A binder for this site on a GNAT family N-acetyltransferase faces a mixed chemical problem. The surface offers a helix with nonpolar side chains, a loop rich in positive charge, and stretches of backbone available for hydrogen bonding. Covering the nonpolar groups releases water favorably, but any polar group buried along with them needs a new partner. The binder here is a nanobody. Everything said below about structures and binding outcomes comes from computational prediction, not measurement.

The target sequence is: MQNIKIIQEKLTAKGIKLVIKEKKKEIGRVYLYFLNNDLHKKPFCYFEDLFVAKNFRRKGVGTRLVRESIKLAKKNKCYKIVATSRHFNETAHVFYKWLGFKNHGLEFRVDLPHA

The starting nanobody is: QVQLVESGGGLVQAGGSLRLSCAASGSDDDPDLWGWYRQAPGKERELVAAILVDGGIYYADSVKGRFTISRDNAKNTVYLQMNSLKPEDTAVYYCNFQKLLGGTFNGPVKTYWGKGTPVTVSS

Predicted structure:
Amino acid sequence: MQNIKIIQEKLTAKGIKLVIKEKKKEIGRVYLYFLNNDLHKKPFCYFEDLFVAKNFRRKGVGTRLVRESIKLAKKNKCYKIVATSRHFNETAHVFYKWLGFKNHGLEFRVDLPHA
Amino acid sequence: QVQLVESGGGLVQAGGSLRLSCAASGSDDDPDLWGWYRQAPGKERELVAAILVDGGIYYADSVKGRFTISRDNAKNTVYLQMNSLKPEDTAVYYCNFQKLLGGTFNGPVKTYWGKGTPVTVSS
């Protein structure tokens, strides 16, 4: 036990940004990361940083981005899509549940202050 | 500052109906989320129904088919029509109004809660 070394084995991932523009301005966007390891035959999709400009929130932009993200994750043969949200953000919680996400567990975070 | 005033709670027999109202004042903008939560004694607060700015309407499984949420824009009021009430619906019902600050769903929010309106459903 005393001389056990950690060995690093590299993995690769890919990312896609979905973006909606109006008159060359980004009015909505989201980032998707497709992640795989040797324990699973299929990748999963990590869904991050959904944004909708304030004056476009009543026009279904967020819904389109999420639905397209789920479609793209299926096309990439993902077995799941994962999003996170902060505890206080009831809007995001309800929005994701409405679109078919479930509260599956907790996110834990450590801030890394070396920047 | 947004202020929320709930009304319409009370005592009702099982099988009966109540209509809750939540009137908002002091806001220039529509919320991103406007809805109802409930909390029974000794239990965690749970979502009942909500209207999203995108037009979506969410209901908890325990109330689907029995409760209807609606909004009157002219009165700046959200309603919860509660039909076929059961003793397990007994709780304090809270109105919730939330705005996303900026455009990011992972960013800061501003949250307003009403004082709550008690609902008791007797057998």
């Amino acid at each position: 036990m005393q001389n056990i070394k950690i060995i690093q084995e590299k993995l690769t991932a890919k990312g896609i940004k979905l973006v909606i523009k109006e008159k060359k301005k980004e009015i909505g966007r989201v980032y998707l990361y497709f992640l795989n390891n040797d324990l699973h035959k299929k990748p999963f999709c990590y869904f991050e940083d959904l944004f909708v400009a304030k004056n476009f929130r009543r026009k279904g932009v967020g819904t389109r981005l999420v639905r397209e993200s789920i479609k793209l994750a299926k096309k990439n043969k993902c077995y799941k899509i994962v999003a996170t949200s902060r505890h206080f953000n009831e809007t995001a919680h309800v929005f994701y549940k409405w679109l078919g996400f479930k509260n599956h567990g907790l996110e834990f975070r450590v801030d890394l202050p070396h920047a | 500052q947004v202020q929320l005033v709930e009304s319409g709670g009370g005592l009702v027999q099982a099988g009966g109906s109540l209509r809750l109202s939540c009137a908002a004042s002091g806001s220039d903008d529509d919320p991103d989320l406007w809805g109802w939560y409930r909390q029974a004694p000794g239990k965690e607060r749970e979502l009942v129904a909500a209207i999203l700015v995108d037009g979506g309407i969410y209901y908890a499984d325990s109330v689907k088919g029995r409760f209807t949420i609606s909004r009157d824009n002219a009165k700046n009021t959200v309603y919860l029509q509660m039909n076929s009430l059961k003793p397990e619906d007994t709780a304090v019902y809270y109105c919730n109004f939330q705005k996303l600050l900026g455009g990011t769903f992972n960013g800061p929010v501003k949250t307003y809660w009403g004082k709550g309106t008690p609902v008791t459903v007797s057998s």

Residues are numbered sequentially along each chain, not by an antibody scheme. At the start, the binder's CDR1 aspartates D29, D30 and D32 pair with target K54, R58 and R57, respectively. CDR2 lies against the target helix bearing V94, F95 and W98, while CDR3 reaches the start of that helix and the target loop around L50. Each round edits the working design, the best version so far, and edits are kept only if they improve on it.

Round 1 makes the CDR2 edit L52M, and predicted affinity is essentially unchanged. Leucine rests against target V94, F95 and W98. Methionine loses F95, while binder P31 and V53 gain backbone hydrogen bonds to target R58. A flexible nonpolar chain seems acceptable here without offering a net advantage, so leucine stays.

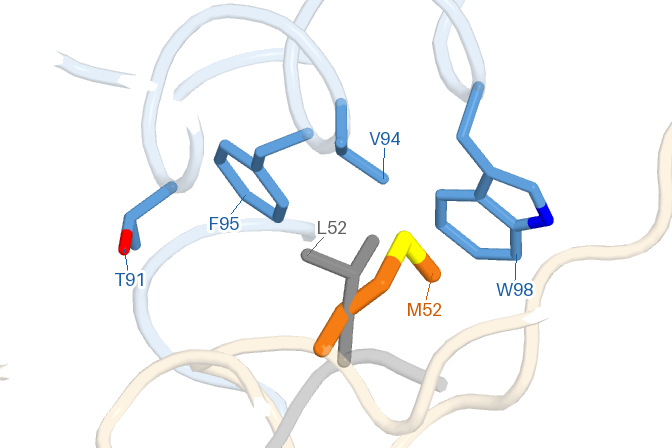
L52M is shown with the old side chain in gray, the new one in orange, and target T91, V94, F95 and W98 in blue. Dashes in these pictures mark polar contacts in a single prediction; some don't hold up in repeat predictions, and the text doesn't count them.

Round 2 tries I57A, also in CDR2, and the design is about as likely to bind, by the model. Both side chains only graze target W98, which suggests that the bulk of isoleucine contributes little. Some contacts shift elsewhere, and the edit is not kept.

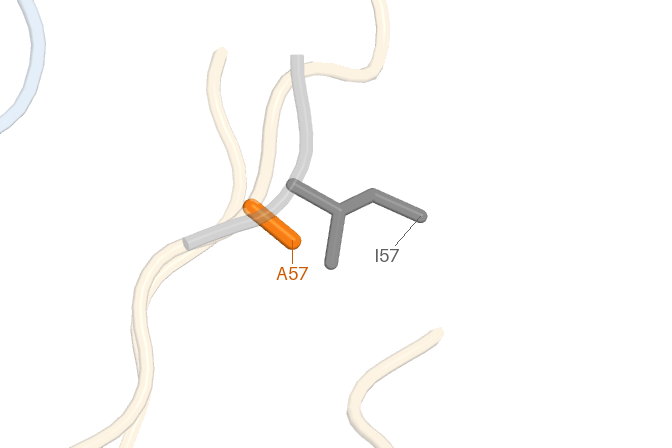
The I57A edit is shown, with no target residue near enough to be drawn.

Round 3 combines D29R in CDR1 with G103P in CDR3, and predicted affinity falls. The complex can no longer be placed reliably, so only the old contacts offer clues. Binder D29 forms a salt bridge with target K54, which arginine would be expected to repel. Binder G103 shares a backbone hydrogen bond with target V52, and proline both restricts the backbone and lacks an amide hydrogen. Either edit could be responsible, and both are dropped.

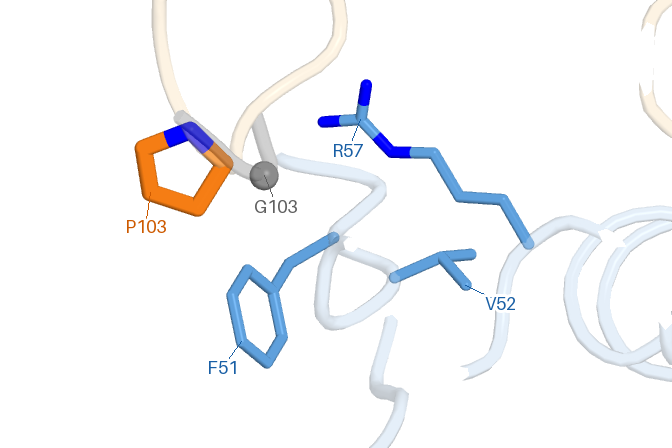
G103P is shown beside target F51, V52 and R57.

Round 4 pairs L52F with the CDR3 edit T111S, giving what is expected to be a much weaker binder. No dependable arrangement of the two proteins emerges. A rigid ring may fit poorly where leucine meets the target helix, whereas binder T111 only brushes target F88, but this round cannot separate the edits. Neither is retained.

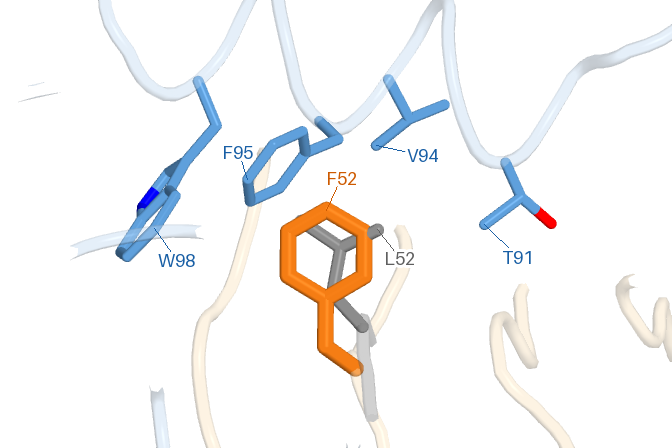
L52F is shown with target T91, V94, F95 and W98.

With Q98Y in CDR3, round 5 yields a design that the model finds less likely to bind. Glutamine hydrogen bonds to the backbone of target F88, E90 and T91, and to the T91 side chain. The variant has no trustworthy modelled complex, but a bulky phenol probably cannot reproduce this compact network at the start of the helix. Glutamine remains.

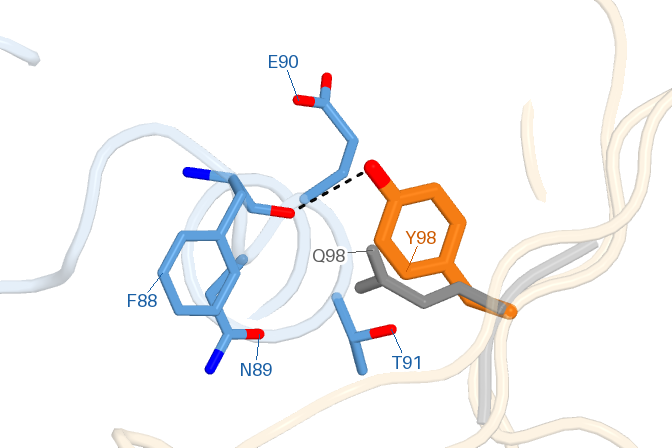
Q98Y is shown among target F88, N89, E90 and T91.

Round 6 introduces D54N in CDR2, and predicted affinity rises. Aspartate hydrogen bonds to the backbone of target G60 and T63 and to the T63 side chain, while asparagine instead lies against target W98. These contacts alone do not explain the gain, although a neutral amide may cost less to bury than a carboxylate. D54N enters the working design.

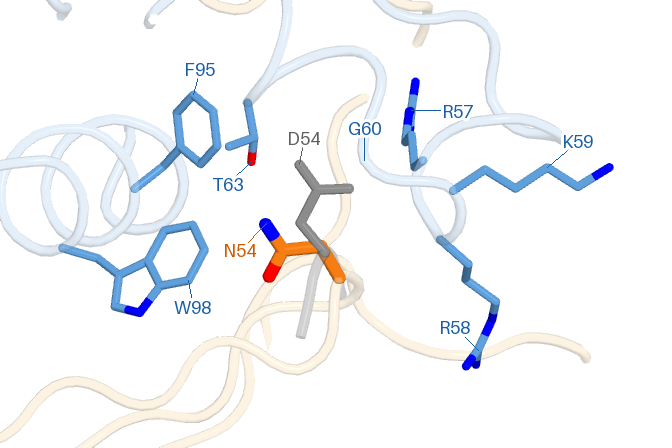
D54N is shown with nearby target residues including G60, T63 and W98.

In round 7, the CDR3 edit L100N lowers predicted affinity. Leucine contacts target R57 and T91. Asparagine hydrogen bonds to T91 and, through its backbone, to R57. New hydrogen bonds largely replace ones already made with water, so they may not repay the loss of nonpolar contact. Leucine is kept.

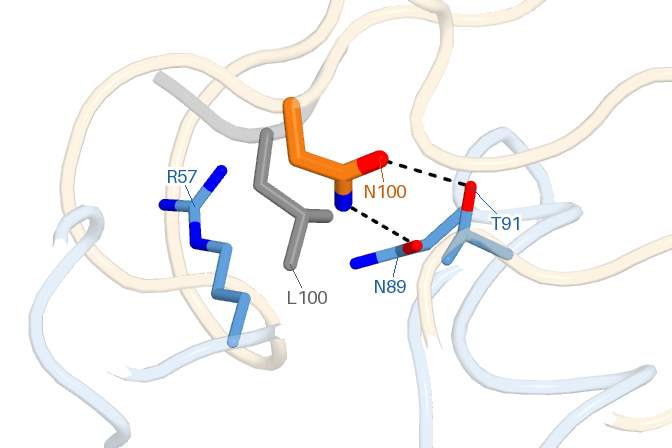
L100N is shown next to target R57, N89 and T91.

Round 8 makes L33T in CDR1, and the result is expected to be a weaker binder. Leucine spans target E90, T91 and V94. The shorter threonine adds a hydrogen bond to T91 but no longer reaches E90. Target E90 also trades its hydrogen bond with binder Y37 for bonds with binder N96 and Q98, and binder L47 loses target V94. Leucine probably fills this space better, and it stays.

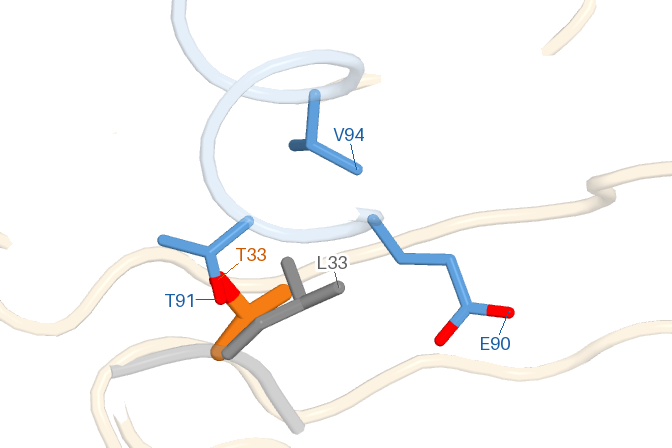
L33T is shown with target E90, T91 and V94.

Round 9 tests Y58V in CDR2, with little effect on predicted affinity. Valine preserves tyrosine's contacts with target V94 and K97 and adds W98. The aromatic ring therefore seems dispensable, but without an improvement the working design keeps it.

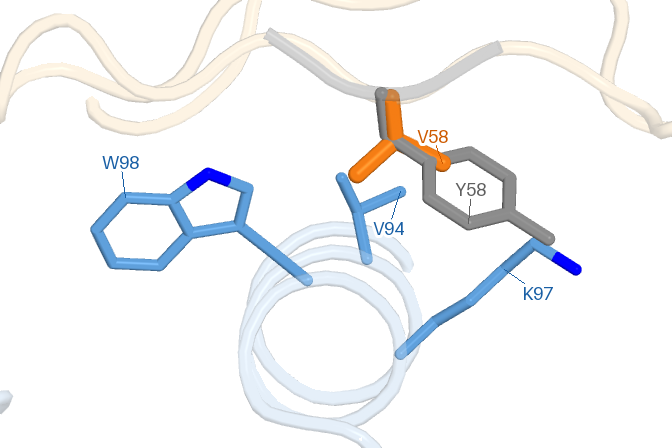
Y58V is shown against target V94, K97 and W98.

Round 10 joins D32R in CDR1 to N96T in CDR3, and predicted affinity falls sharply. The model cannot settle on a bound structure. Binder D32 forms a salt bridge with target R57, so arginine would plausibly turn attraction into repulsion. Binder N96 has only marginal contact with target E90, though its replacement may also matter. Both edits are discarded.

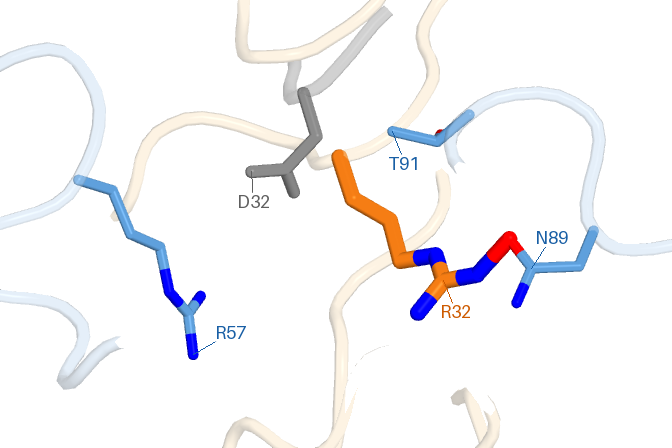
D32R is shown near target R57, N89 and T91.

In round 11, Q98L and T111F together make the design far less likely to bind, by the model. There is no reliable complex to inspect. Leucine cannot supply glutamine's side-chain hydrogen bonds, and phenylalanine adds bulk near target F88. The loss is consistent with round 5, but cannot be assigned to one edit, and neither is kept.

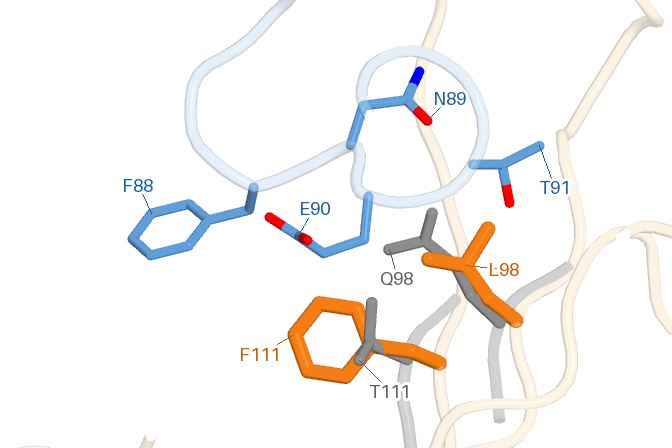
Q98L and T111F are shown with target F88, N89, E90 and T91.

Round 12 makes F105Y in CDR3, producing what is expected to be a stronger binder. Tyrosine retains the contacts with target L50, V52, A92 and F95, and the backbone hydrogen bonds to L50 and N89. Its backbone gains a bond to target S85. Nearby, binder N106 now touches target D49, and the backbones of binder N106 and G107 bond to target R86 and N89. No hydrogen bond is seen for the added hydroxyl, so the benefit may come from how the loop sits. F105Y joins D54N in the working design.

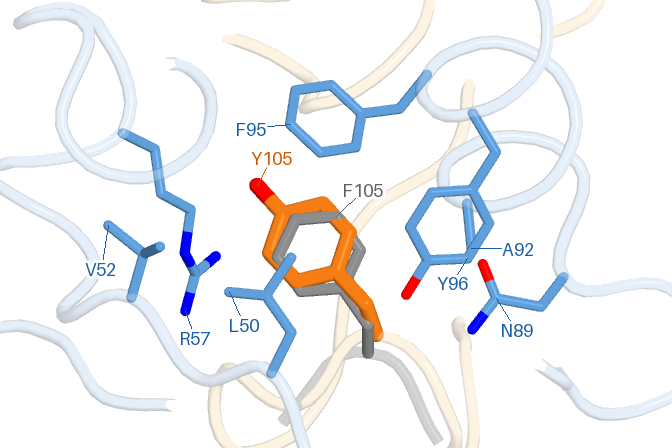
F105Y is shown among target residues including L50, V52, A92, F95 and Y96.

Round 13 applies N54W and Y105T, and predicted affinity drops steeply. In the working design, N54 touches target W98 and now also hydrogen bonds to T63. Tryptophan reaches instead to target L50, V52, R57 and F95. Threonine at binder position 105 keeps the backbone pairing with target L50 and adds a hydrogen bond to Y96, but gives up V52 and F95. Tryptophan thus appears to occupy some of the surface that tyrosine vacates, perhaps as a poor substitute. The two effects cannot be separated, and both edits are dropped.

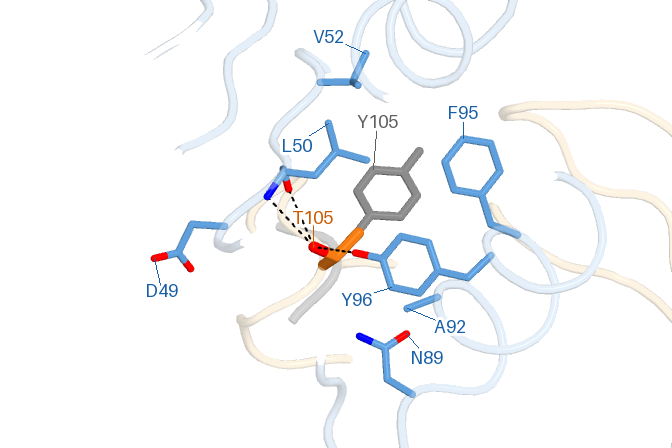
Y105T is shown with target residues including L50, V52, A92, F95 and Y96.

After V53S in CDR2, the design of round 14 is less likely to bind, by the model. Valine lies against target R57, whereas serine scarcely reaches R57 or R58. Binder D29 also loses close packing with target K54, and binder Y105 its bond to target S85. Arginine has a hydrocarbon stem as well as a charged tip, and valine may suit that surface better. Valine stays.

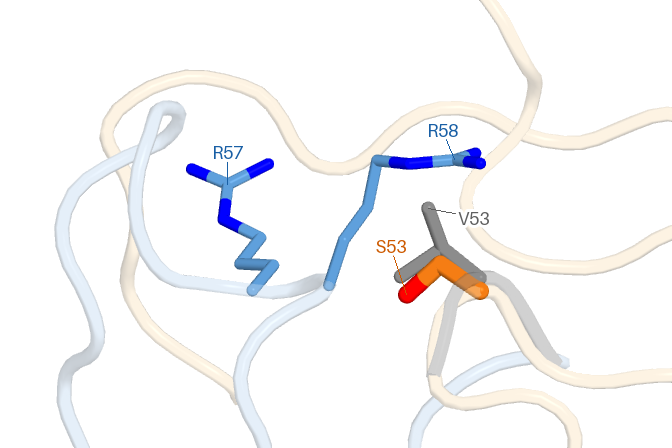
V53S is shown beside target R57 and R58.

Round 15 tries T104E in CDR3, and predicted affinity holds about level. Glutamate keeps threonine's contact with target F51 and forms a salt bridge with target R29, but it also approaches the negative charge of target D49. Attraction and repulsion may roughly cancel. The edit is not carried forward.

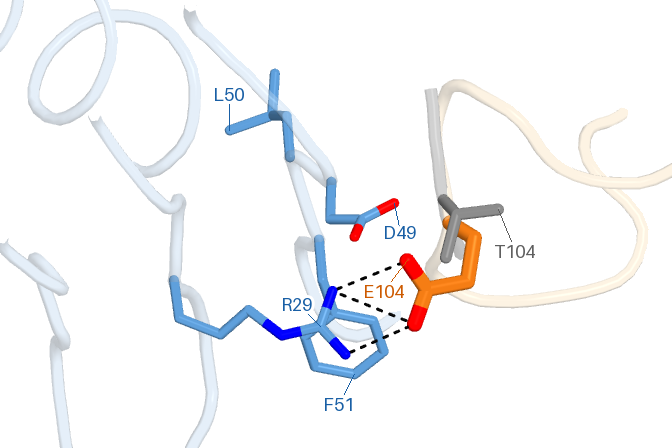
T104E is shown with target R29, D49, L50 and F51.

Round 16 combines D30W with L52Y, and the design is expected to be a much weaker binder. Tryptophan touches target R58 but forfeits aspartate's salt bridge to it. Tyrosine keeps target F95 and W98 while exchanging V94 for T91. Binder L47 and A50 also lose target V94, and binder Y58 loses target K97, as though the ring were pushing this face away from the helix. Lost charge pairing and poorer fit could both contribute, and neither edit is kept.

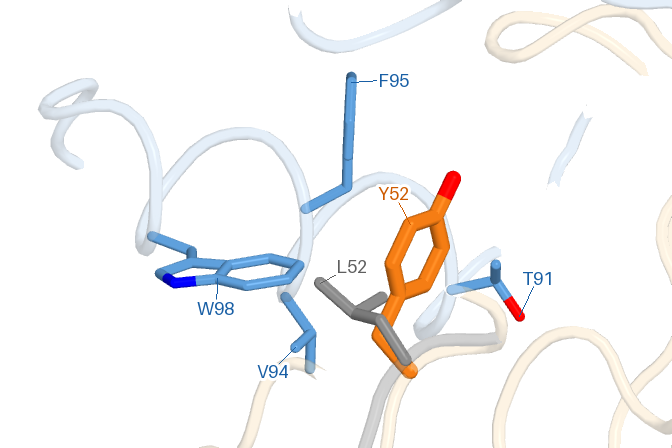
L52Y is shown against target T91, V94, F95 and W98.

Round 17 brings G102D and T104N into CDR3, and predicted affinity rises. Binder position 102 only skims target F51 and R57, before and after. At position 104, threonine's contact with target F51 gives way to an asparagine that touches and hydrogen bonds to target D49. Binder N106 gains bonds to the backbone of target D49 and T84, although binder Y105 loses target V52. An amide donor suits the carboxylate that glutamate approached in round 15, but G102D may also help by shaping the loop. Both edits enter the working design and share the credit.

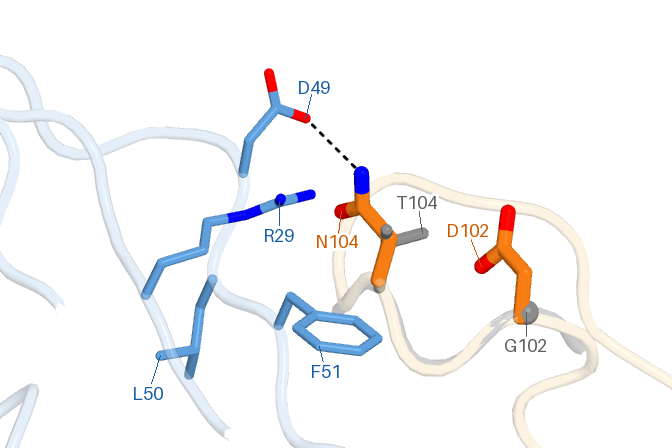
T104N and G102D are shown with target R29, D49, L50 and F51.

In round 18, Q98E makes binding less likely, by the model. Glutamate keeps glutamine's hydrogen bonds to target E90 and T91 but loses the bond to the F88 backbone and the contact with N89. The two side chains are nearly the same shape, yet only glutamine can donate a hydrogen bond to a backbone carbonyl. That difference, perhaps with the cost of burying a charge, is a likely explanation. Glutamine is retained.

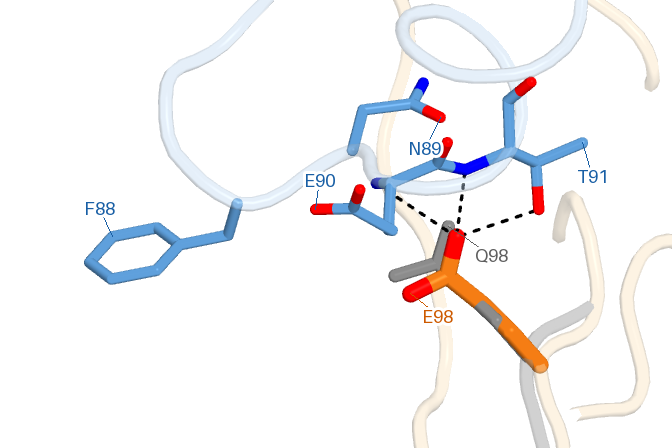
Q98E is shown among target F88, N89, E90 and T91.

Round 19 makes T111S alone, and predicted affinity hardly moves. Threonine's glancing contact with target F88 disappears, and serine finds no consistent partner. The edit is not kept, but it points to L52F as the likelier cause of the loss in round 4, with the caution that the working design has changed since then.

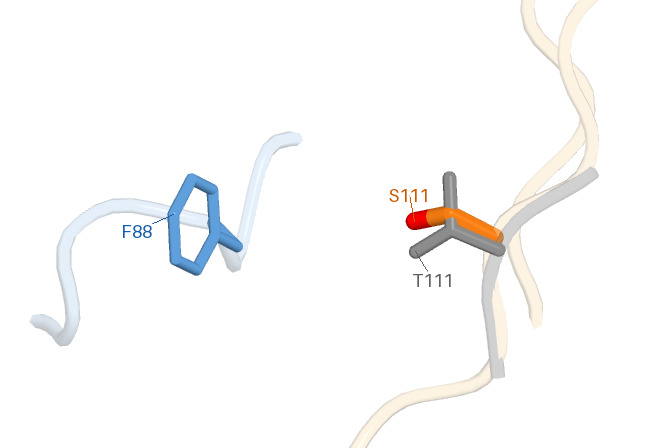
T111S is shown near target F88.

The best design overall is the one from round 17, carrying D54N, G102D, T104N and F105Y. It is expected to be a much stronger binder than the starting nanobody, and its interface is modelled with confidence.

Its sequence is: QVQLVESGGGLVQAGGSLRLSCAASGSDDDPDLWGWYRQAPGKERELVAAILVNGGIYYADSVKGRFTISRDNAKNTVYLQMNSLKPEDTAVYYCNFQKLLDGNYNGPVKTYWGKGTPVTVSS

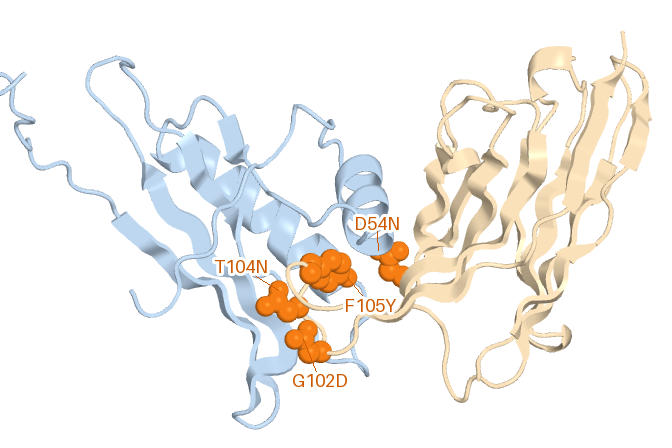
The final complex is shown with the target in pale blue, the binder in pale orange, and side chains that differ from the start as orange spheres.

Against the target helix, the predictions favor aliphatic side chains of moderate size: leucine at binder positions 33 and 100, and leucine or methionine at 52, with valine at 53 beside the target's arginines. Small polar replacements at 33, 53 and 100 lower predicted affinity, even when they add hydrogen bonds. Aromatic rings at 52 also look unfavorable, although they appear only in paired edits. Facing the target's basic loop, the predictions favor keeping aspartates at binder positions 29, 30 and 32 and avoiding charge reversal, again on evidence from pairs.

At the polar edges of the site, the model prefers neutral amides: glutamine at binder position 98 for the backbone at the start of the helix, asparagine at 54 between target T63 and W98, and asparagine at 104, accompanied by aspartate at 102, opposite target D49. An acid or a bulky ring at 98 is best avoided. Binder position 105 is best served by an aromatic ring, preferably tyrosine, within a CDR3 whose backbone stays free to pair with target L50 and V52. Binder positions 57, 58 and 111 accept the smaller side chains tried, and appear to leave the most room for variation.